Designing a minibinder for an Aspergillus thioredoxin-like protein

The target is a thioredoxin-like protein from Aspergillus, possibly a single domain of it: MPCIPIEDPDQFQDLIGRPEPTIIHFFDGESGDPGPELGLLLNEDHPGGETTTFCADMSAIDIGRDLGQLPMTVLYRDGEEVDDAEAGDMGKFLELCERATEE

The starting design is a 75-residue minibinder: NEEAYAGLSPEERMRAMQEAGSREYIEKKREEVRRGRGSRRMYRVLRMHAKFLRRMGFTELLRQAEELMEAIRRQ

Structure prediction before any mutation:
């Protein structure tokens, strides 16, 4: 199940407000390495399925938030950021994926 | 952390960080599986991880991840 690109800020707000877990991988498509996490999420191997995985090219959209160092992966649930994984932290990324499949 | 990676290119640093993070995750899951806490969720994440480990050429970690997946199936 490939991750779904977020194309505008209203979509982002709608997604993070859902009751089910949402994983979003944030990257800078113009100036940064998007990270191996993006490749895993694009290849439909993600355990959370289509409805739980998204990606956001921060050079293409403005969500009104400063996320800090990119790339990063954030787990959202019930409108709240539950946890995040910094760039290169594959172990934390995998733990977020595990938590996202608890449905 | 930056001193540990001094002299490495950005790609080499990223690879080293990914290998270390992968090792840490596998070590945590090995302990959980040893205690009987394996789950279908853990199995699926390890399967995704194994594809990443194979792509990166982290062969020993791949072997360990596959062993954990088998151990979970037997629980």
């Amino acid at each position: 199940m490939p991750c779904i690109p977020i194309e505008d800020p209203d979509q982002f707000q709608d997604l993070i407000g859902r009751p089910e877990p949402t994983i979003i991988h944030f990257f800078d498509g113009e100036s940064g390495d998007p990270g191996p996490e993006l490749g895993l999420l694009l290849n439909e191997d993600h355990p959370g399925g289509e409805t739980t995985t998204f990606c956001a090219d921060m050079s293409a959209i403005d969500i009104g938030r400063d996320l800090g160092q990119l790339p990063m992966t954030v787990l959202y649930r019930d409108g709240e950021e539950v946890d995040d994984a910094e760039a290169g932290d594959m172990g934390k990324f995998l733990e977020l994926c595990e938590r996202a499949t608890e449905e | 952390n930056e001193e540990a990676y001094a002299g490495l290119s950005p790609e080499e640093r990223m690879r080293a960080m990914q290998e270390a993070g992968s090792r840490e995750y596998i070590e945590k899951k090995r302990e959980e599986v040893r205690r009987g806490r394996g789950s279908r969720r853990m199995y699926r994440v390890l399967r995704m991880h194994a594809k990443f480990l194979r792509r990166m050429g982290f062969t020993e970690l791949l072997r360990q991840a596959e062993e954990l997946m088998e151990a979970i199936r037997r629980q």

Every structure here is computed, and every effect on binding is a judgment drawn from the modelled interface, with nothing measured.

Q: What happens if we change the binder's arginine 44 to asparagine?

A: The predicted effect is neutral. Arg44, on the binder's second helix, only grazes the target's Pro47, and asparagine does the same. Elsewhere, the binder's Arg55 gains a salt bridge to the target's Glu44, while the binder's Met14 loses touch with the target's Gly88. The arginine's charge seems to contribute little here. The starting sequence remains our working design, the best so far and the basis for the next candidate.

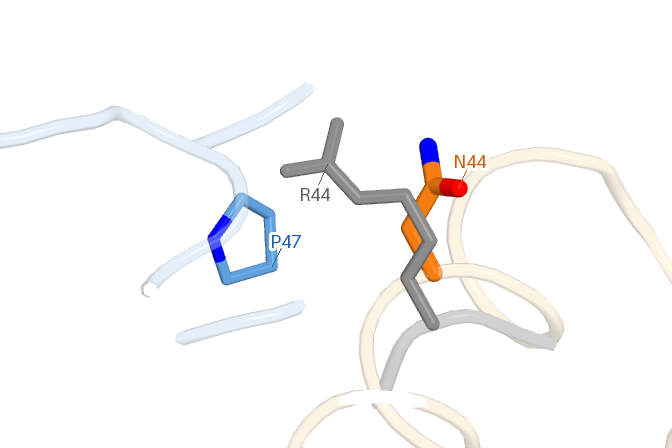
Arginine 44 to asparagine beside the target's Pro47, with the old side chain in gray, the new one in orange and target residues in blue. Each close-up shows one of several predicted models, with close polar atoms joined by dashes; only those that persist from model to model count as bonds in the text.

Q: How about lysine 29 to phenylalanine, on the binder's first helix?

A: This swap has a negative predicted effect, and we leave it behind. Lys29 forms a salt bridge with Glu98, on a helix of the target. With phenylalanine, the binder cannot be placed reliably, so there are no new contacts to read. An uncharged ring is probably a poor partner for that carboxylate.

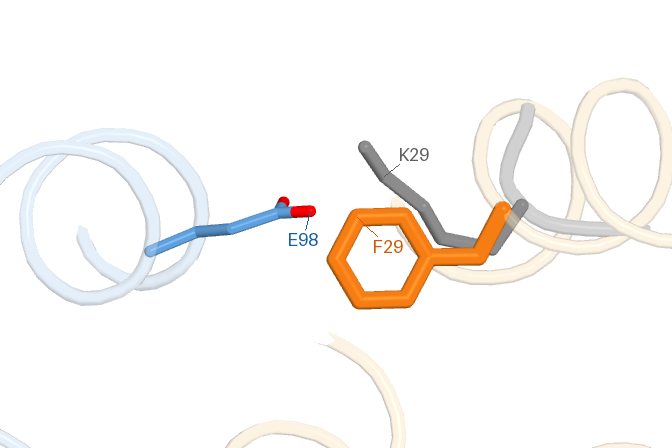
Lysine 29 to phenylalanine near the target's Glu98, with the candidate overlaid on the earlier pose.

Q: Suppose we change lysine 51 to tyrosine, on the second helix?

A: The predicted effect is negative, so Lys51 stays. The lysine lies against Asp45 in a target loop and makes a salt bridge with it, whereas the tyrosine candidate has no dependable binding pose. Tyrosine can donate a hydrogen bond, but it is stiffer and has no positive charge, and either difference could matter.

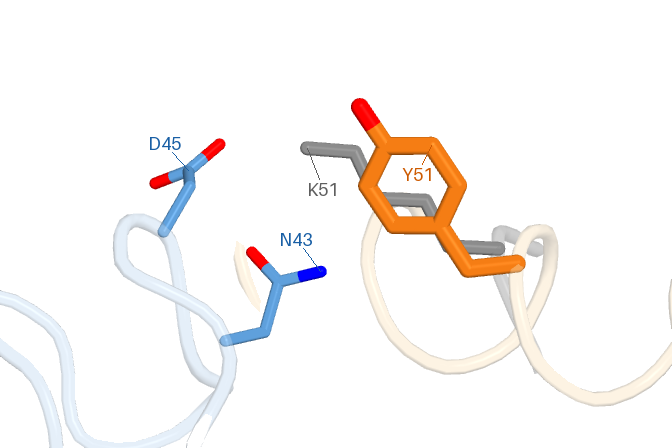
Lysine 51 to tyrosine, with the target's Asn43 and Asp45.

Q: And lysine 51 to arginine?

A: Here the predicted effect is negligible. Arginine keeps both the close contact and the salt bridge with the target's Asp45. Taken with the tyrosine result, this suggests that the position calls for a long, positive side chain, and that either one serves. The working design keeps its lysine.

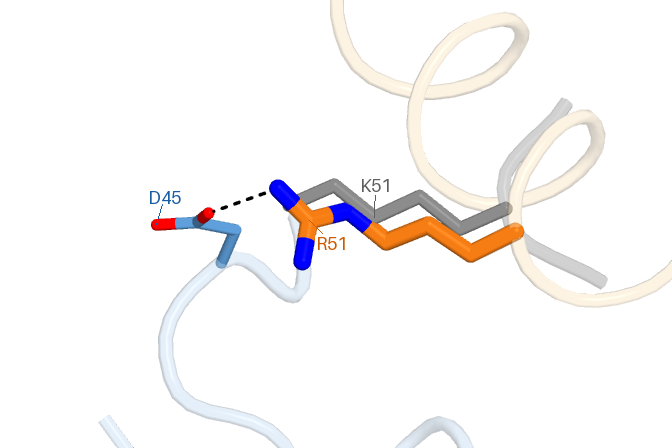
Lysine 51 to arginine next to the target's Asp45.

Q: What does serine 22 to alanine do on the first helix?

A: Its predicted effect is negative, and the swap is dropped. Ser22 makes only glancing contact with the target's Met90, yet removing its hydroxyl leaves the binder's placement uncertain. Alanine generally suits a helix well, and so faint a contact does not explain the result.

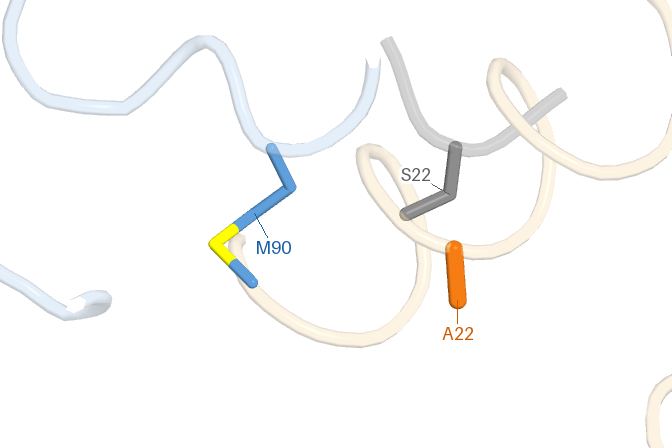
Serine 22 to alanine near the target's Met90.

Q: What if we change lysine 29 to tyrosine?

A: The effect is predicted to be negative, and we keep the lysine. Its salt bridge to the target's Glu98 cannot form with tyrosine, and no trustworthy pose emerges. A hydroxyl on the ring is apparently no substitute for a flexible, charged side chain.

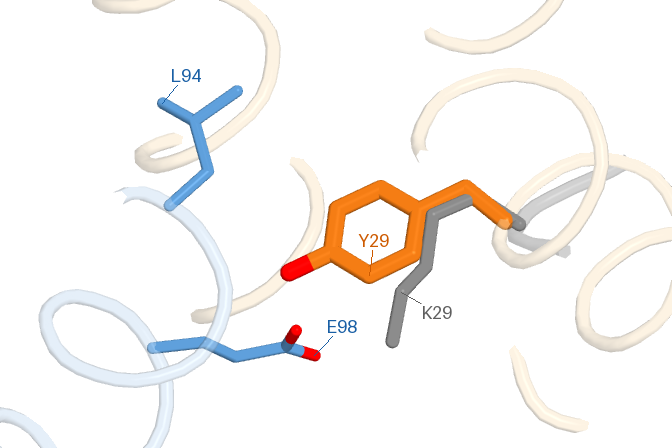
Lysine 29 to tyrosine near the target's Leu94 and Glu98, with the candidate overlaid on the earlier pose.

Q: Where does glycine 21 to alanine take us?

A: The predicted effect is strongly negative, so Gly21 stays. This first-helix glycine just brushes the target's Gly91, and with alanine the complex has no well-defined arrangement. Glycines let two backbones approach closely, so a nonpolar methyl group may take up room without offering anything to the polar backbone opposite.

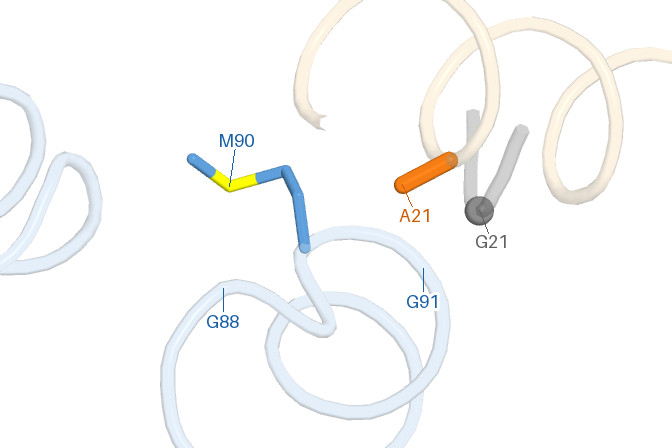
Glycine 21 to alanine, with the target's Gly88, Met90 and Gly91.

Q: What about arginine 44 to valine?

A: The predicted effect is strongly positive. Where arginine only skimmed the target's Pro47, valine rests against the target's Glu50 and Thr101, and the binder shifts its pose. The binder's Met14 leaves the target's Gly88 for Gly35 and Pro36, and the binder's Gln18 gains a hydrogen bond to the backbone of that proline. The binder's Arg41 no longer lies against the target's Glu102.

Asparagine made no real difference here, so removing the arginine is unlikely to be the whole story. A compact, nonpolar side chain may let the second helix seat better, though the gain could also come from the wider rearrangement. Val44 enters the working design.

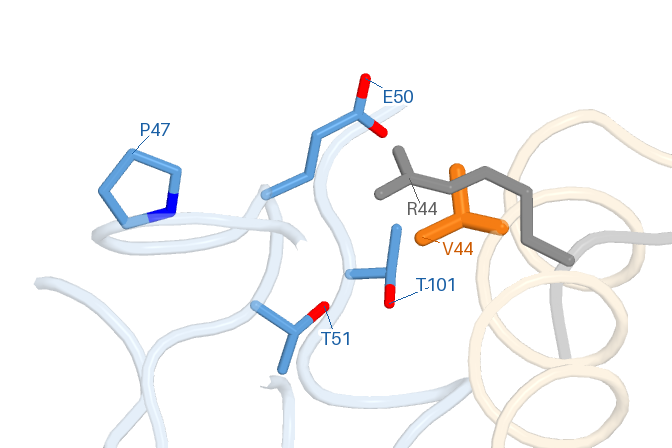
Arginine 44 to valine among the target's Pro47, Glu50, Thr51 and Thr101.

Q: With Val44 in place, how does lysine 29 to tyrosine fare?

A: It has a large negative predicted effect. In the shifted pose, Lys29 forms salt bridges with the target's Glu95 and Glu98 and also lies along Glu98. The tyrosine candidate again cannot be positioned with confidence. The lysine now serves more of this acidic patch, which may be why losing it costs so much. It stays.

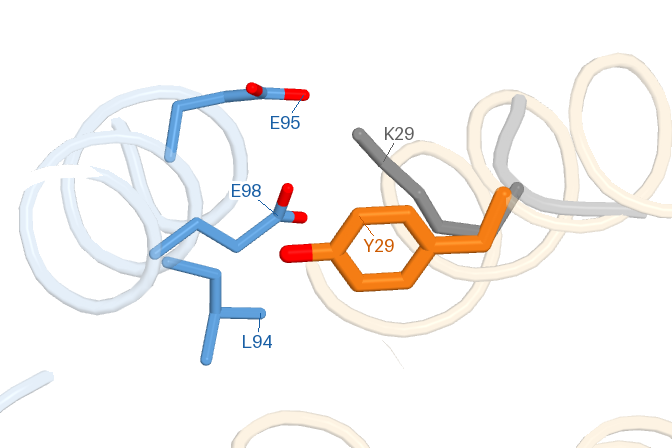
Lysine 29 to tyrosine near the target's Leu94, Glu95 and Glu98, with the candidate overlaid on the earlier pose.

Q: And if the swap is lysine 29 to histidine?

A: The predicted effect is strongly negative, and the working design is unchanged. Histidine still touches the target's Glu98 and hydrogen-bonds to it, but the salt bridges to Glu95 and Glu98 are gone. The binder's Met14 and Gln18 also lose their contacts with the target's Gly35 and Pro36 stretch, although the binder's Arg47 gains a salt bridge to the target's Asp45. Histidine is shorter than lysine and mostly uncharged at neutral pH, so its hydrogen bond seems a poor replacement for charge pairing.

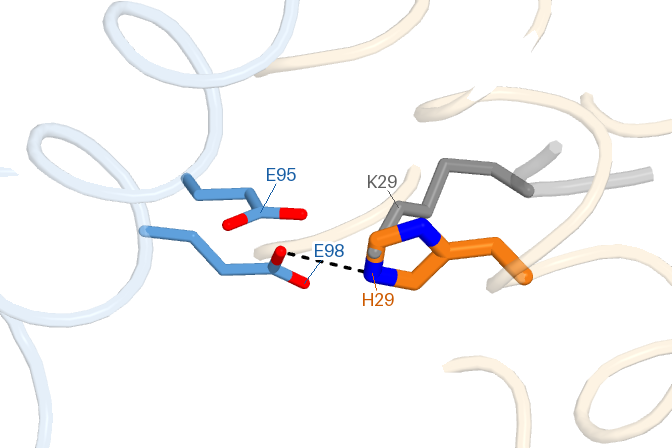
Lysine 29 to histidine beside the target's Glu95 and Glu98.

Q: What comes of changing lysine 29 to glutamate?

A: A strongly negative effect is predicted, and we discard the candidate. The swap puts a negative charge where lysine paired with the target's Glu95 and Glu98, and the binder has no reliable pose. Repulsion is a likely contributor. Every replacement tried here gives up lysine's full positive charge, and every one fares worse.

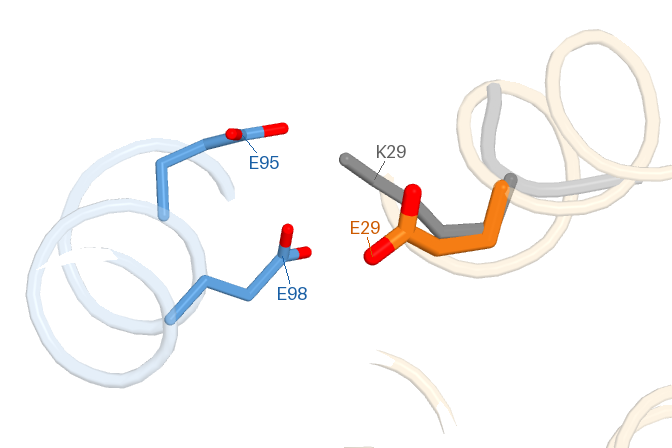
Lysine 29 to glutamate near the target's Glu95 and Glu98, with the candidate overlaid on the earlier pose.

Q: How does the binder respond to glycine 21 to serine?

A: The predicted effect is positive. Glycine had only a faint touch on the target's Met90 and Gly91. Serine hydrogen-bonds to the backbone of both, and also nestles against the target's Asp89 and hydrogen-bonds to it. The pose shifts again: the binder's Met14 and Gln18 leave the target's Gly35 and Pro36, with Met14 settling on the target's Ala87 and Gly88, and Gln18 on Gly88.

The target's loop runs into a helix here, and the first turn of a helix typically has backbone NH groups in need of partners. A small hydroxyl can supply one, which alanine cannot. That could explain the contrast, though alanine was tried before Val44 was present. We carry Ser21 forward.

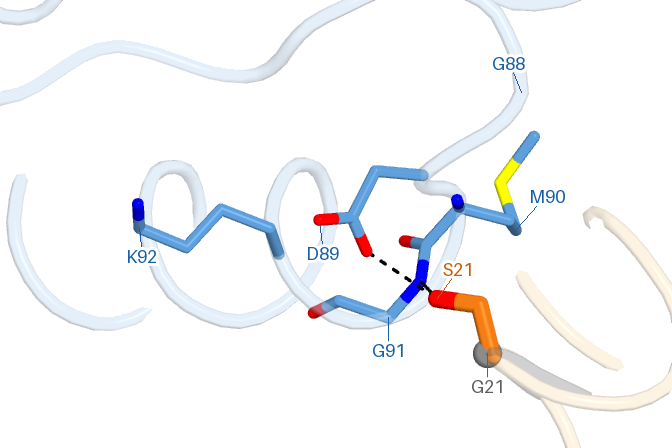
Glycine 21 to serine beside the target's Asp89, Met90 and Gly91, with the old binder overlaid on the new pose.

Q: From there, what about serine 21 to glutamine?

A: This time the predicted effect is strongly negative. Serine's hydrogen bonds tie it closely to the target's Asp89, Met90 and Gly91, while glutamine leaves the docking unresolved. Glutamine is polar too, but probably too long for so close an approach. The site appears to favor small size and hydrogen bonding together, and Ser21 stays.

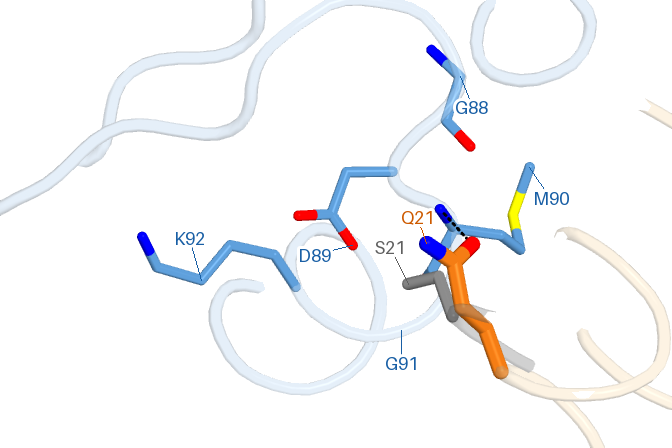
Serine 21 to glutamine, with the target's stretch from Gly88 to Lys92.

Q: One helical turn away, what does glutamine 18 to asparagine do?

A: The swap has a positive predicted effect. Gln18 simply leans on the target's Gly88. Asn18 keeps that contact, adds a hydrogen bond between its own backbone and that of Gly88, and hydrogen-bonds to the backbone of the target's Met90. The binder's Met17 now touches Gly88 in place of Met14. Shortening the side chain by one carbon plausibly lets the helix draw closer to the loop while keeping an amide for bonding. Asn18 joins the working design.

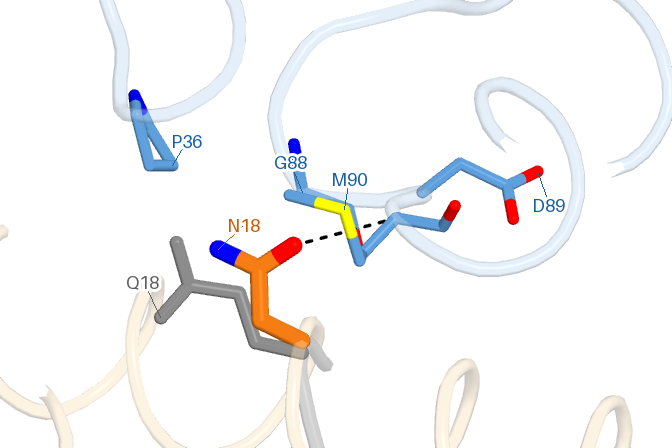
Glutamine 18 to asparagine among the target's Pro36, Gly88, Asp89 and Met90.

Q: Suppose we then change asparagine 18 to phenylalanine?

A: The predicted effect is negative, so we keep Asn18. The ring makes contact with the target's Pro36, Gly88 and Met90, but the hydrogen bonds to the target's backbone disappear. Farther off, the binder's Lys51 stops resting against the target's Asn43. Added nonpolar contact does not seem to repay the loss of well-placed polar bonds.

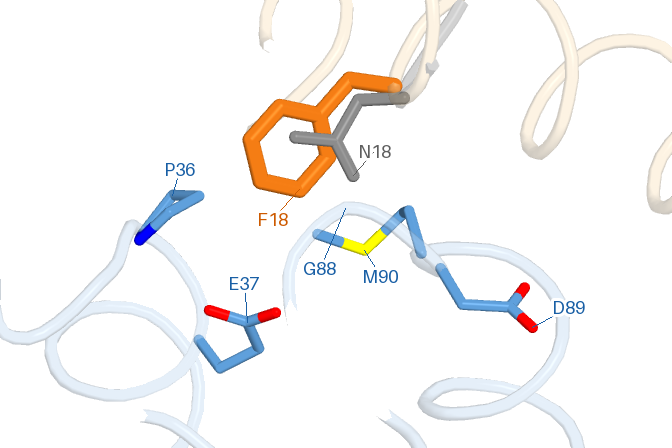
Asparagine 18 to phenylalanine, with the target's Pro36, Gly88 and Met90.

Q: What happens with methionine 14 to phenylalanine, also on the first helix?

A: Its effect is predicted to be negative, and Met14 stays. Methionine touches the target's Ala87, and phenylalanine extends that contact to Pro36 and Gly88. Meanwhile, the binder's Lys51 loses both its hydrogen bond and its close fit with the target's Asn43. The local contacts do not account for the decline, but the rigid ring may nudge the binder at a cost to the second helix.

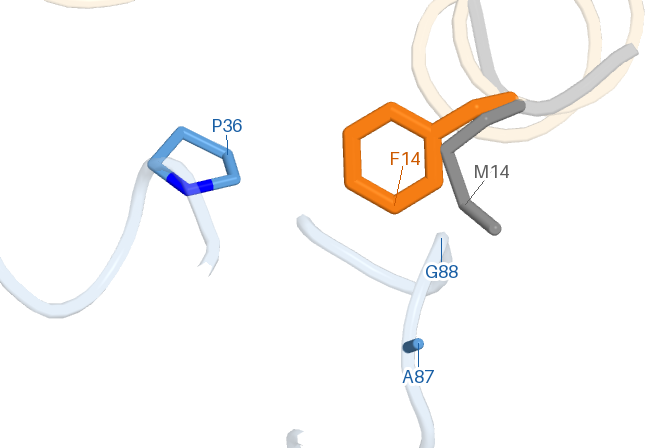
Methionine 14 to phenylalanine near the target's Pro36, Ala87 and Gly88.

Q: How about arginine 47 to lysine, on the second helix?

A: The predicted effect is essentially nil. Both side chains are positive, and both only just reach the target's Asp45. The binder's Ser21 loses its hydrogen bond to the backbone of the target's Met90, with no clear overall cost. This peripheral position appears to accept either residue, and the working design keeps Arg47.

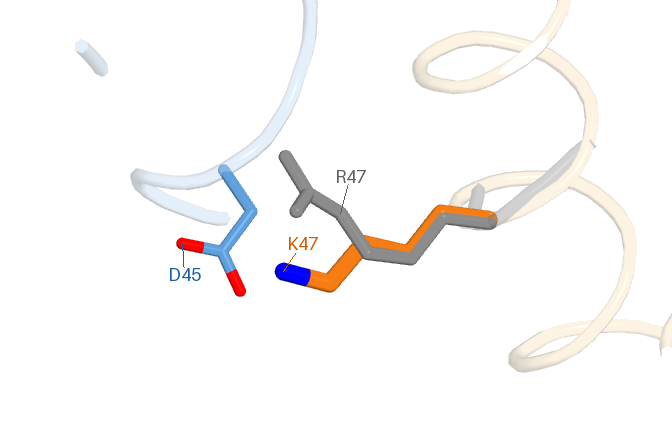
Arginine 47 to lysine near the target's Asp45.

Q: And serine 22 to methionine?

A: The predicted effect is strongly negative, so Ser22 remains. Serine lightly skirts the target's Met90 and Gly91, and with methionine no dependable pose is found. A long side chain might crowd the neighboring Ser21, but crowding cannot explain why the smaller alanine also fared worse. The contacts leave the preference for serine unexplained.

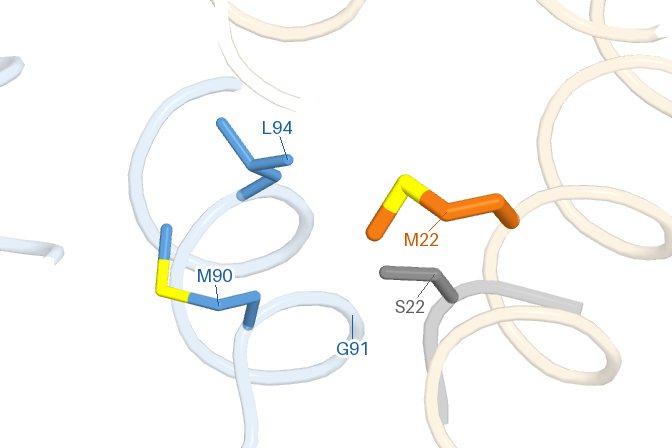
Serine 22 to methionine, with the target's Met90, Gly91 and Leu94.

The best design overall combines arginine 44 to valine, glycine 21 to serine and glutamine 18 to asparagine. It has a confidently modelled interface and is predicted to be far better than the start.

Its sequence is: NEEAYAGLSPEERMRAMNEASSREYIEKKREEVRRGRGSRRMYVVLRMHAKFLRRMGFTELLRQAEELMEAIRRQ

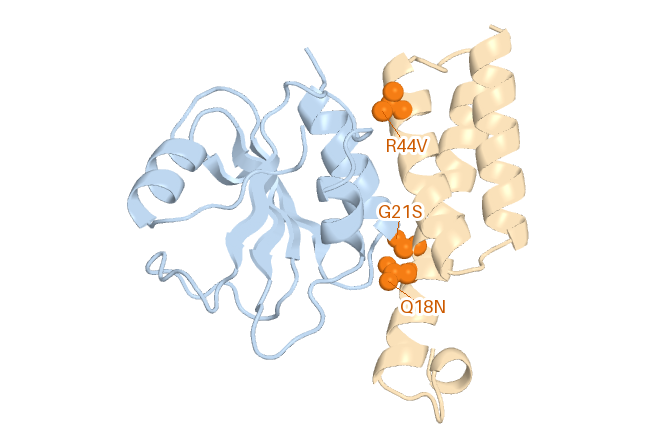
The whole final complex, with the target in pale blue, the binder in pale orange and the side chains that differ from the start as orange spheres.

So what does this target want from a binder? Where the target's Gly88 to Gly91 turn from loop into helix, the predictions favor short, polar side chains that can bond to backbone: asparagine at binder position 18 and serine at 21. They also favor keeping Ser22 and Met14 nearby. Against the acidic patches they favor positive charge, with lysine at 29 facing the target's Glu98 and lysine or arginine at 51 facing its Asp45. At 44 they favor compact, nonpolar valine, which in the final model sits against the target's Pro47.

Other parts of the modelled interface were never varied, so their preferences are untested. The binder's Tyr25, Val45, Met48, His49 and Phe52 cover a largely nonpolar surface that includes the target's Pro36, Leu40, Pro47, Met90, Leu94 and Cys97. Around it, the binder's Lys28 pairs with the target's Glu95, Met17 touches the target's Gly88, and Arg41 lies along the target's Glu98, Thr101 and Glu102.

The predictions argue against giving up the positive charge at binder position 29 or 51, against alanine or a long side chain at 21 or 22, and against phenylalanine at 14 or 18, even though that ring touches more of the target.